Scientist: The target is 2-phospho-L-lactate guanylyltransferase from Fundidesulfovibrio, possibly just one domain of it: MRPDVRLLLMLRAPLEGRVKTRLARDVGDRAALALYRAMVEDVLEALDGAGARVALLVEPGAEIPLVRRWLGEGRECVAQRGAHLGERLENAFAWAFAAGCDAAAAVGSDVPCLSPGAAGLLVEGLRAGRACLGPSPDGGYWTVGFTRGNFLPEVFRDMPWSEPGLLARTLEVMAPLDPFVLPELADVDTLADLGRALGACPEGLARRTRAAARAAGLPPAAPGQVPGQ

The starting design is an 84-residue minibinder: SKSSRELWKLYQKKDPDFYERLGKRTYELLKDSNDPEAKKFKELVEKGKYEEAMEVAAETNNPEFVEAYRKAAADDLEEKRRKQ

This is the structural model for those sequences.
Amino acid sequence: MRPDVRLLLMLRAPLEGRVKTRLARDVGDRAALALYRAMVEDVLEALDGAGARVALLVEPGAEIPLVRRWLGEGRECVAQRGAHLGERLENAFAWAFAAGCDAAAAVGSDVPCLSPGAAGLLVEGLRAGRACLGPSPDGGYWTVGFTRGNFLPEVFRDMPWSEPGLLARTLEVMAPLDPFVLPELADVDTLADLGRALGACPEGLARRTRAAARAAGLPPAAPGQVPGQ
Amino acid sequence: SKSSRELWKLYQKKDPDFYERLGKRTYELLKDSNDPEAKKFKELVEKGKYEEAMEVAAETNNPEFVEAYRKAAADDLEEKRRKQ
């Protein structure tokens, strides 16, 4: 019997002015919302192709009905719980293991170039009993994963959230587990990030994000080009 | 980024041949593929550029390539677990 793996997509309800506020400073609230929705949809498609079940971890939980109307009424949606990101992540894993899965990974919603191949590698690492970590170039990570037996909640406590040293500190805490380190993926917080991520992204990926950028009047131009920069 | 490359270097030292093994096995599973991404991947493996090959594999959306990559990873990780 193959281990039961759960991919936990960490997302915020897609409310104008409430998501991607740095991006919104460059492109406006409507375009930032459209881009956020597109990135979530691209990430979710990649996760759906990875060979494991996906649960949506929604903040705030009161907006779960909105998220189901958006991403599908059949989606498993769970409220994120906790006062800050570390607590919300720790509680997401606690929920997943209580729900009976053998392994789980939290995945960020702002990595539009995530592919089924990268998500599949994450799933196979977890099925082989490995803790997993996927780095981002900004000094954080796009995914972190554990089995029930190697779950290390200390990785979410007293961390330098939103700082460049997060990845290095996380690895120090995880080192005794000898984590399976996945390929780097760029996350998107600013217009410059978006341009770099899409410029480096193979044509078959990030298709909804590319379409949303075009609809917002951002140039479809050469890779790495960022309007207004 | 620099911190991401430092992390990769650290984990490459713990299993320095992992990307080579994964790349070579995925290459075998894709030997007869004419898909452009598979061809790019195979060229990188032939040149010994395993980290770059793995980046191509991680970014693909081609179902046949994804299945080959996952199977190669599953076999390698399972074998390593059994030896420990």

What is the site like?

Colleague: It includes the target's helical stretch from Pro116 to Ala128, a loop from Asp178 to Glu184, and Pro202 to Leu205, mixing hydrophobic and charged side chains. The starting design has no reliable placement on the target. Every structure and every effect on binding here comes from computation rather than experiment.

Scientist: After Ala73Met in the binder, does it bind the target more or less avidly?

Colleague: Apparently neither; predicted binding looks about the same. The longer side chain in helix 5 leaves the placement uncertain, so the starting design remains the parent, the best so far on which each mutant is built.

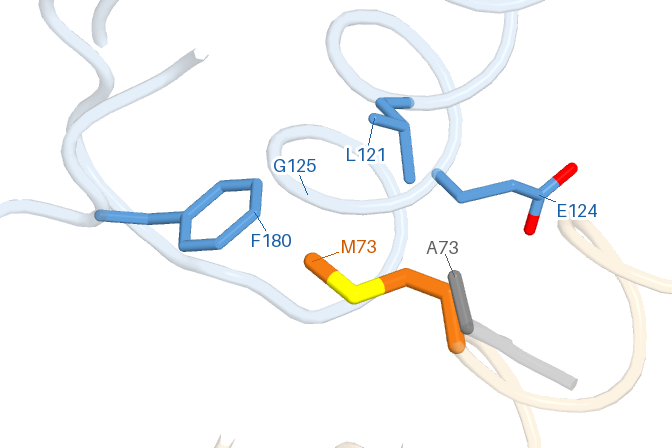
Ala73Met near target Leu121, Glu124, Gly125 and Phe180, with the old side chain gray, the new one orange and target residues blue. In every panel, a dashed line is a polar contact in that particular model; the text goes by what most predictions agree on, which may be fewer bonds.

Scientist: Is binding lost with Phe18Lys and Arg81Phe together?

Colleague: Yes, predicted binding declines. Helix 2 trades a ring for a charge, and helix 5 does the reverse. Neither design docks convincingly, so contacts cannot explain it, and both edits are dropped.

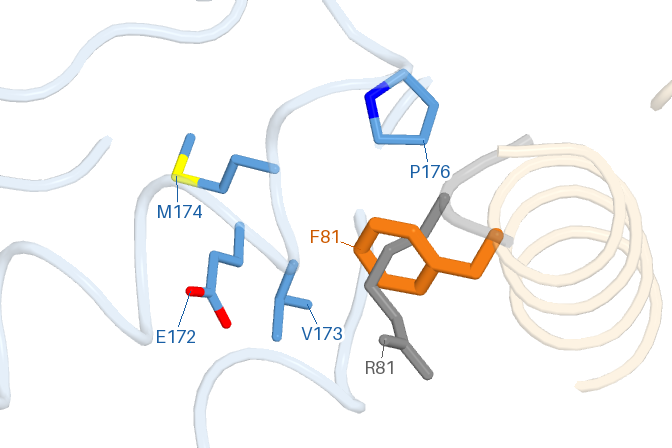
Arg81Phe near target Glu172, Val173, Met174 and Pro176, with the old binder laid onto the new pose.

Scientist: Is Leu22Met a gain-of-affinity substitution?

Colleague: No, predicted affinity is essentially unchanged. Swapping one hydrophobic side chain for another in helix 2 still gives no dependable pose. Leu22 stays.

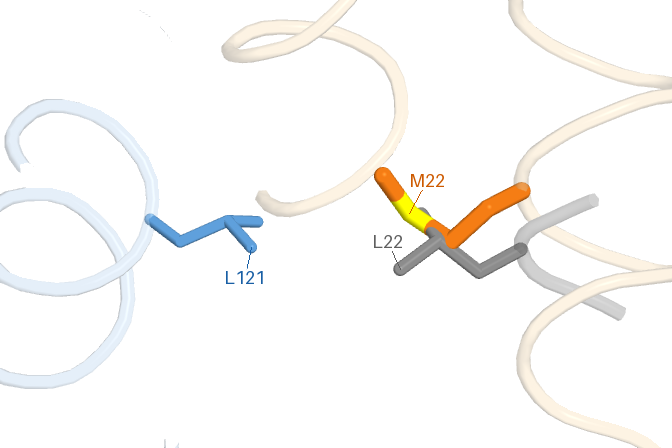
Leu22Met near target Leu121.

Scientist: Following Tyr11Gln, how does the binder compare with the parent?

Colleague: It is predicted to bind better, and becomes the new parent. A credible pose emerges, with Gln11 in helix 1 resting against target Phe180 and hydrogen bonding to the backbone of Val181. A slim, flexible amide probably reaches that loop backbone more easily than a bulky tyrosine.

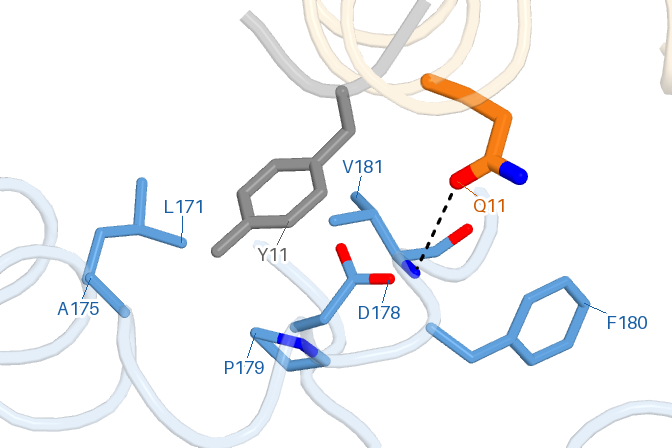
Tyr11Gln near target Asp178, Pro179, Phe180 and Val181.

Scientist: Does binding get worse or better with Trp8Gln?

Colleague: Worse, the prediction says, so it is set aside. Neither side chain, in helix 1, touches the target consistently, yet the binder shifts. It gains contacts with target Leu171, Phe180 and Ala118, but loses others, including the salt bridge from its Lys14 to Asp178 and the hydrogen bond from its Arg70 to the Ala50 backbone. The effect seems indirect.

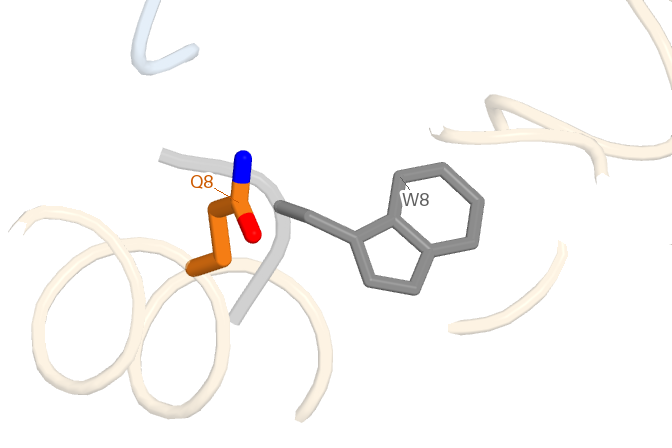
Trp8Gln, with the old binder laid onto the new pose and no target residue close enough to draw.

Scientist: Is Lys14Phe likely to be harmful to binding?

Colleague: Yes, it is predicted to be very harmful, and Lys14 stays. Although close to the target's positive Arg130, this helix 1 lysine pairs with Asp178, lies against Val181 and hydrogen bonds to the Pro179 backbone. Phenylalanine supplies neither charge nor donor, which may be why the pose becomes unreliable.

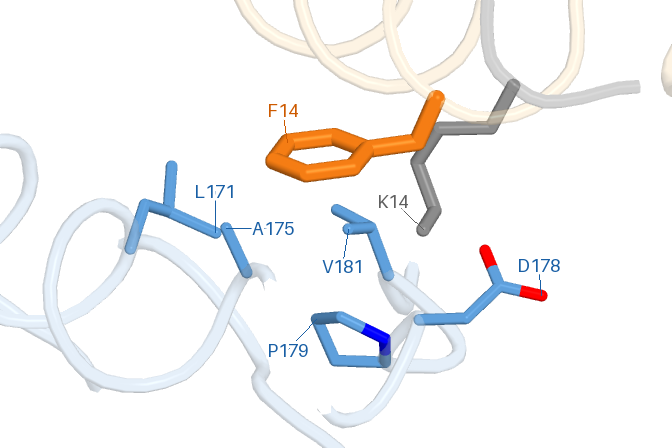
Lys14Phe near target Asp178, Pro179 and Val181.

Scientist: After Leu77Phe, is binding more or less avid?

Colleague: More avid in the model, and the edit is kept. In helix 5, leucine touches target Ala128 and Phe180; phenylalanine also reaches Glu124 and Gly125. Glycine leaves open surface on a helix, which a broad ring plausibly covers better. Helix 1 gains contacts too, including a hydrogen bond from binder Ser4 to target Glu184.

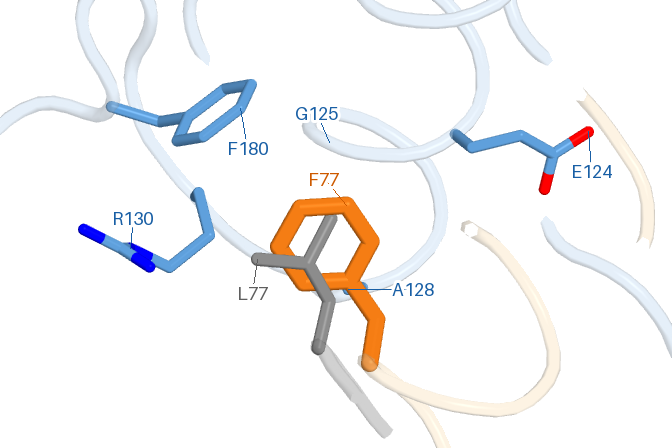
Leu77Phe near target Glu124, Gly125, Ala128 and Phe180.

Scientist: Is binding lost with Ala58His?

Colleague: No, a large gain is predicted, making this the parent. This helix 4 position keeps its backbone hydrogen bond to target Ser115, and the histidine now lies against Pro183. Rings pack well on proline, so it probably fills space that alanine leaves empty. Binder Val66 loses contact with target Gly117.

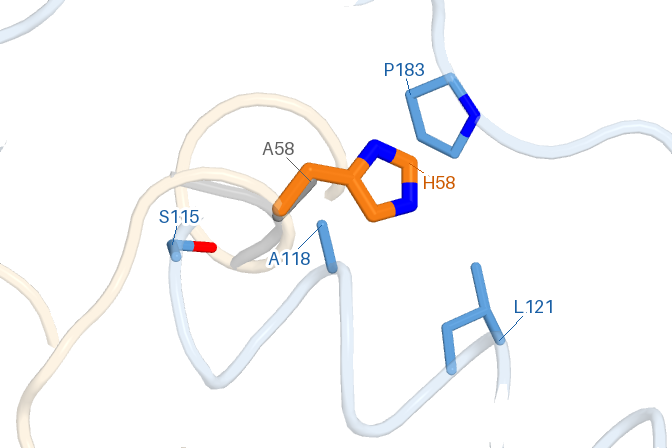
Ala58His near target Ser115, Ala118, Leu121 and Pro183.

Scientist: Is Glu59Phe a gain-of-affinity substitution?

Colleague: No, computed affinity holds about level, and the edit is not kept. From helix 4, glutamate touches target Pro202, while phenylalanine adds Leu185, Cys201 and Leu205. But binder Ser1 and Ser4 lose contacts along target Pro135 to Pro137, perhaps cancelling the extra hydrophobic packing.

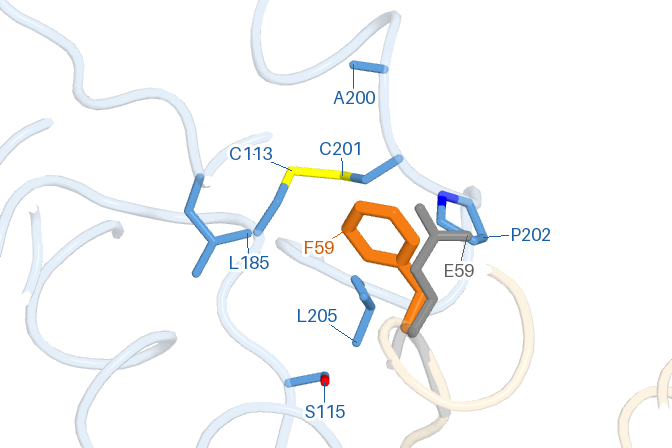
Glu59Phe near target Leu185, Cys201, Pro202 and Leu205.

Scientist: Following Phe41Leu, how does the binder compare with the parent?

Colleague: It is predicted to bind worse, so Phe41 stays. Neither side chain, in helix 3, makes lasting contact with the target, so the interface offers no explanation. The ring may support the binder's own fold.

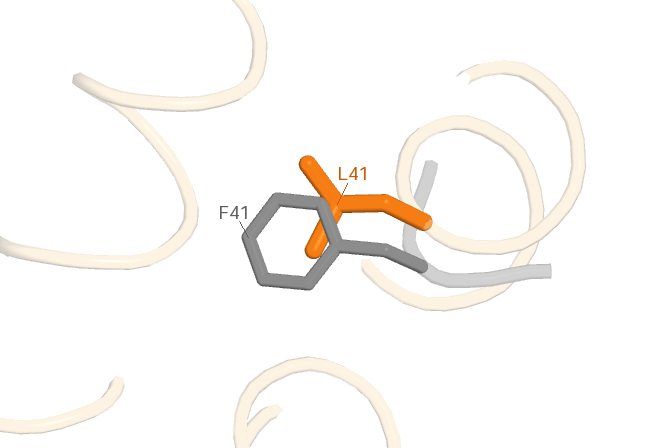
Phe41Leu, with no target residue close enough to draw.

Scientist: Does binding get worse or better with His58Arg?

Colleague: Far worse, by prediction, and His58 stays. Arginine retains the contacts with target Ser115 and Pro183, and adds packing and a backbone hydrogen bond with Ala118. However, binder Ser1 and Ser4 lose contacts along Pro135 to Pro137. Glu59Phe loses those without a net penalty, so the likelier trouble is a long, charged side chain with no acidic partner.

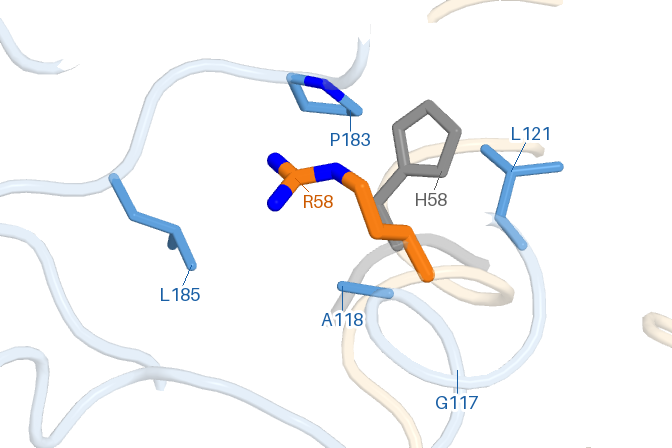
His58Arg near target Ala118, Leu121, Pro183 and Leu185.

Scientist: Are Ser4Leu and Phe77Lys together likely to be harmful?

Colleague: Yes, severely so in the prediction, and both are discarded. The binder no longer has a trustworthy placement. Leucine cannot replace the hydrogen bonds from Ser4 to target Glu184 and the Ser136 backbone, while lysine brings charge where Phe77 covers Gly125, Ala128 and Phe180. Either edit could be responsible.

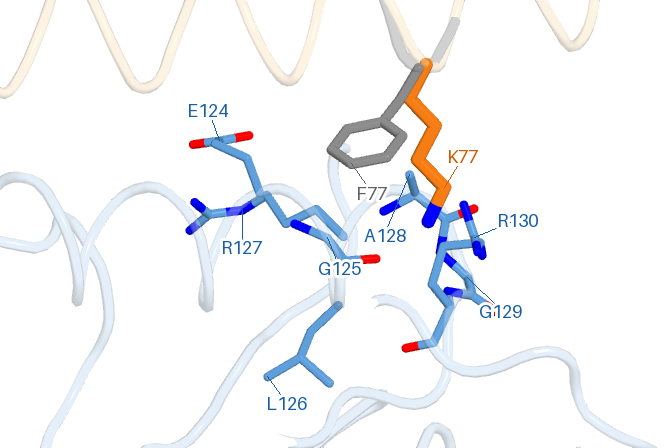
Phe77Lys near target Glu124, Gly125, Ala128 and Arg130, with the mutant laid onto the parent's pose.

Scientist: After Lys14Asn with Tyr69Arg, is binding more or less avid?

Colleague: Much less avid, the model suggests, with no dependable pose, so neither is kept. Asparagine cannot form the salt bridge to target Asp178, and arginine replaces a helix 5 ring that lies on target Gly117 and Leu121. The result agrees with Lys14Phe, but the two edits cannot be separated.

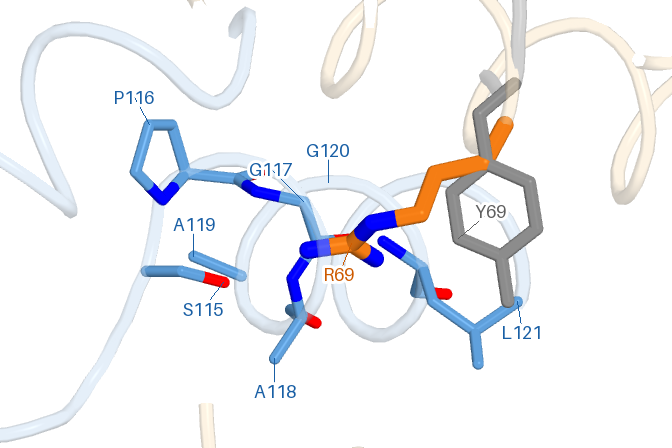
Tyr69Arg near target Gly117, Ala118 and Leu121, with the mutant laid onto the parent's pose.

Scientist: Is binding lost with Leu7Arg?

Colleague: Yes, modelled binding declines, and Leu7 stays. In helix 1, leucine sits against the target's hydrophobic Leu171 and Val181. Arginine instead lies by Pro183 and Glu184, making a backbone hydrogen bond to the latter, while binder Ser1 and Ser4 lose contacts. Those new interactions probably fail to repay the lost packing.

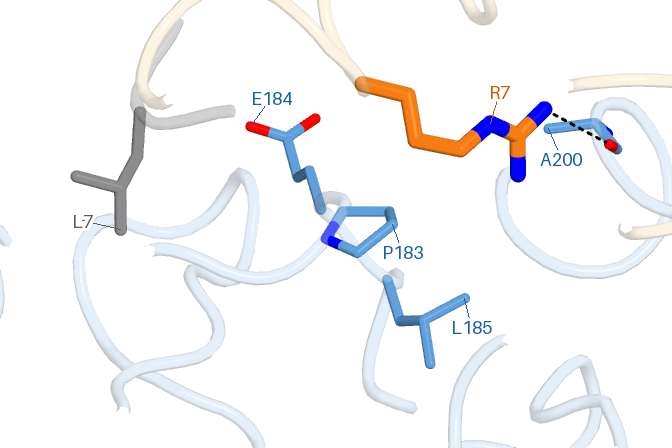
Leu7Arg near target Pro183, Glu184 and Leu185, with the old binder laid onto the new pose.

Scientist: Do Trp8Gln and Glu59Asn together give a gain of affinity?

Colleague: Yes, predicted affinity improves, and both enter the parent. In the preceding design Trp8 packs against target Val181, Leu182 and Pro183, whereas Gln8 only grazes that loop and Pro135. Asn59 sheds a negative charge, keeps Pro202 and adds Leu205. Binder Ser4 loses its hydrogen bond to target Ser136. Trp8Gln alone scores worse in an earlier parent, but the background differs, so neither edit can take the credit.

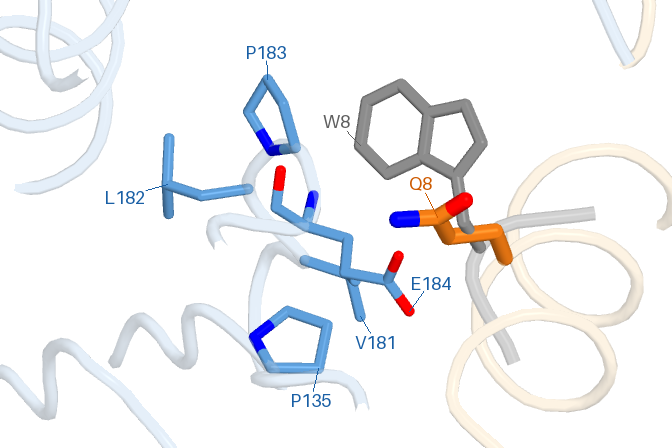
Trp8Gln near target Pro135, Val181, Leu182, Pro183 and Glu184.

Scientist: Following Leu29Val, how does the binder compare with the parent?

Colleague: It is predicted to bind comparably, and Leu29 stays. Neither residue engages the target steadily from helix 2, and the slightly smaller hydrophobic side chain seems tolerated.

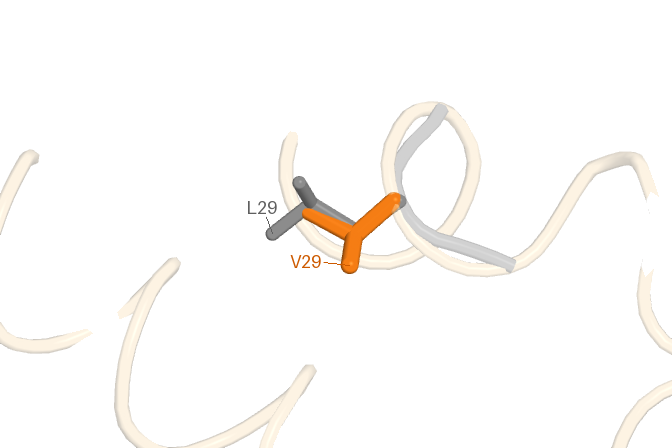
Leu29Val, with no target residue close enough to draw.

Scientist: Does binding get worse or better with His58Tyr?

Colleague: Worse, according to the model, so His58 stays. Tyrosine keeps the contacts with target Ser115 and Pro183, adds packing on Ala118 and Leu121, and gains hydrogen bonds to the Ala118 and Pro183 backbones. The contacts alone don't explain the decline. With alanine, arginine and tyrosine all trailing histidine, the space may best fit a compact ring.

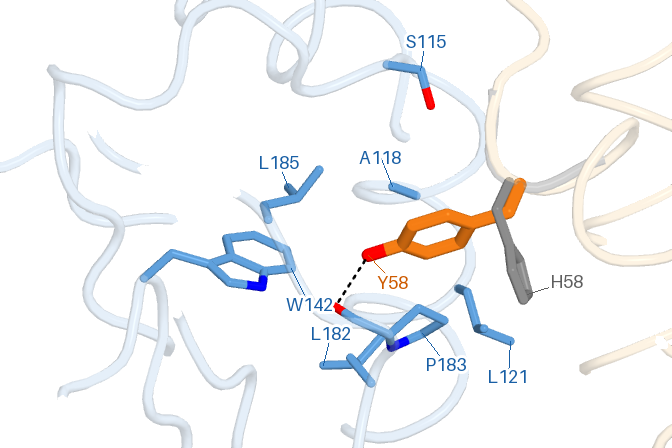
His58Tyr near target Ser115, Ala118, Leu121 and Pro183.

Scientist: Which design is best overall?

Colleague: The one carrying Trp8Gln, Tyr11Gln, Ala58His, Glu59Asn and Leu77Phe. It is predicted to bind far better than the start, with a confidently modelled interface. Its sequence is: SKSSRELQKLQQKKDPDFYERLGKRTYELLKDSNDPEAKKFKELVEKGKYEEAMEVAHNTNNPEFVEAYRKAAADDFEEKRRKQ

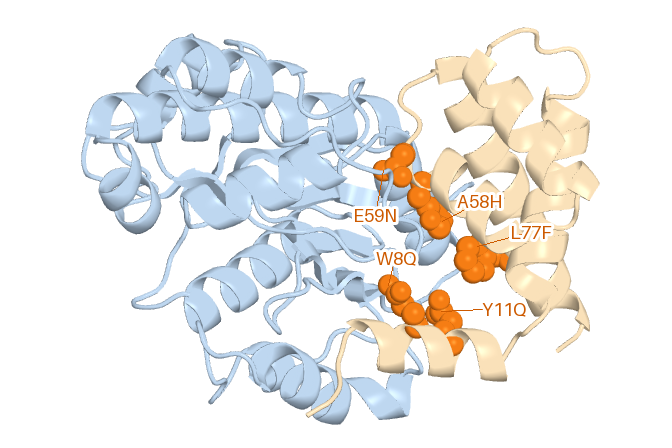
The final complex, with the target pale blue, the binder pale orange and side chains that differ from the start as orange spheres.

Scientist: So what does this target want from a binder?

Colleague: Along the target's Asp178 to Glu184 loop, the predictions favor a hydrophobic Leu7 against Val181 and nearby Leu171, an amide at Gln11 for the Val181 backbone, and a positive Lys14 for Asp178. They also favor a compact ring at His58 against Pro183 and a broad one at Phe77 over Gly125, Ala128 and Phe180. Gln8 and Asn59 are supported only as a pair.

Other binder contacts are not tested singly. Ser4 hydrogen bonds to Glu184, Phe18 meets Phe180, Thr60 and Asn61 bond to the target backbone, Tyr69 covers Gly117 and Leu121, and Arg70 pairs with Glu124.

The predictions argue against arginine at binder positions 7 and 58, tyrosine at 58, losing the lysine at 14, and shrinking Phe41 to leucine, even though it makes no steady target contact. They favor side chains matched in size and chemistry to each patch over ones that simply add contacts.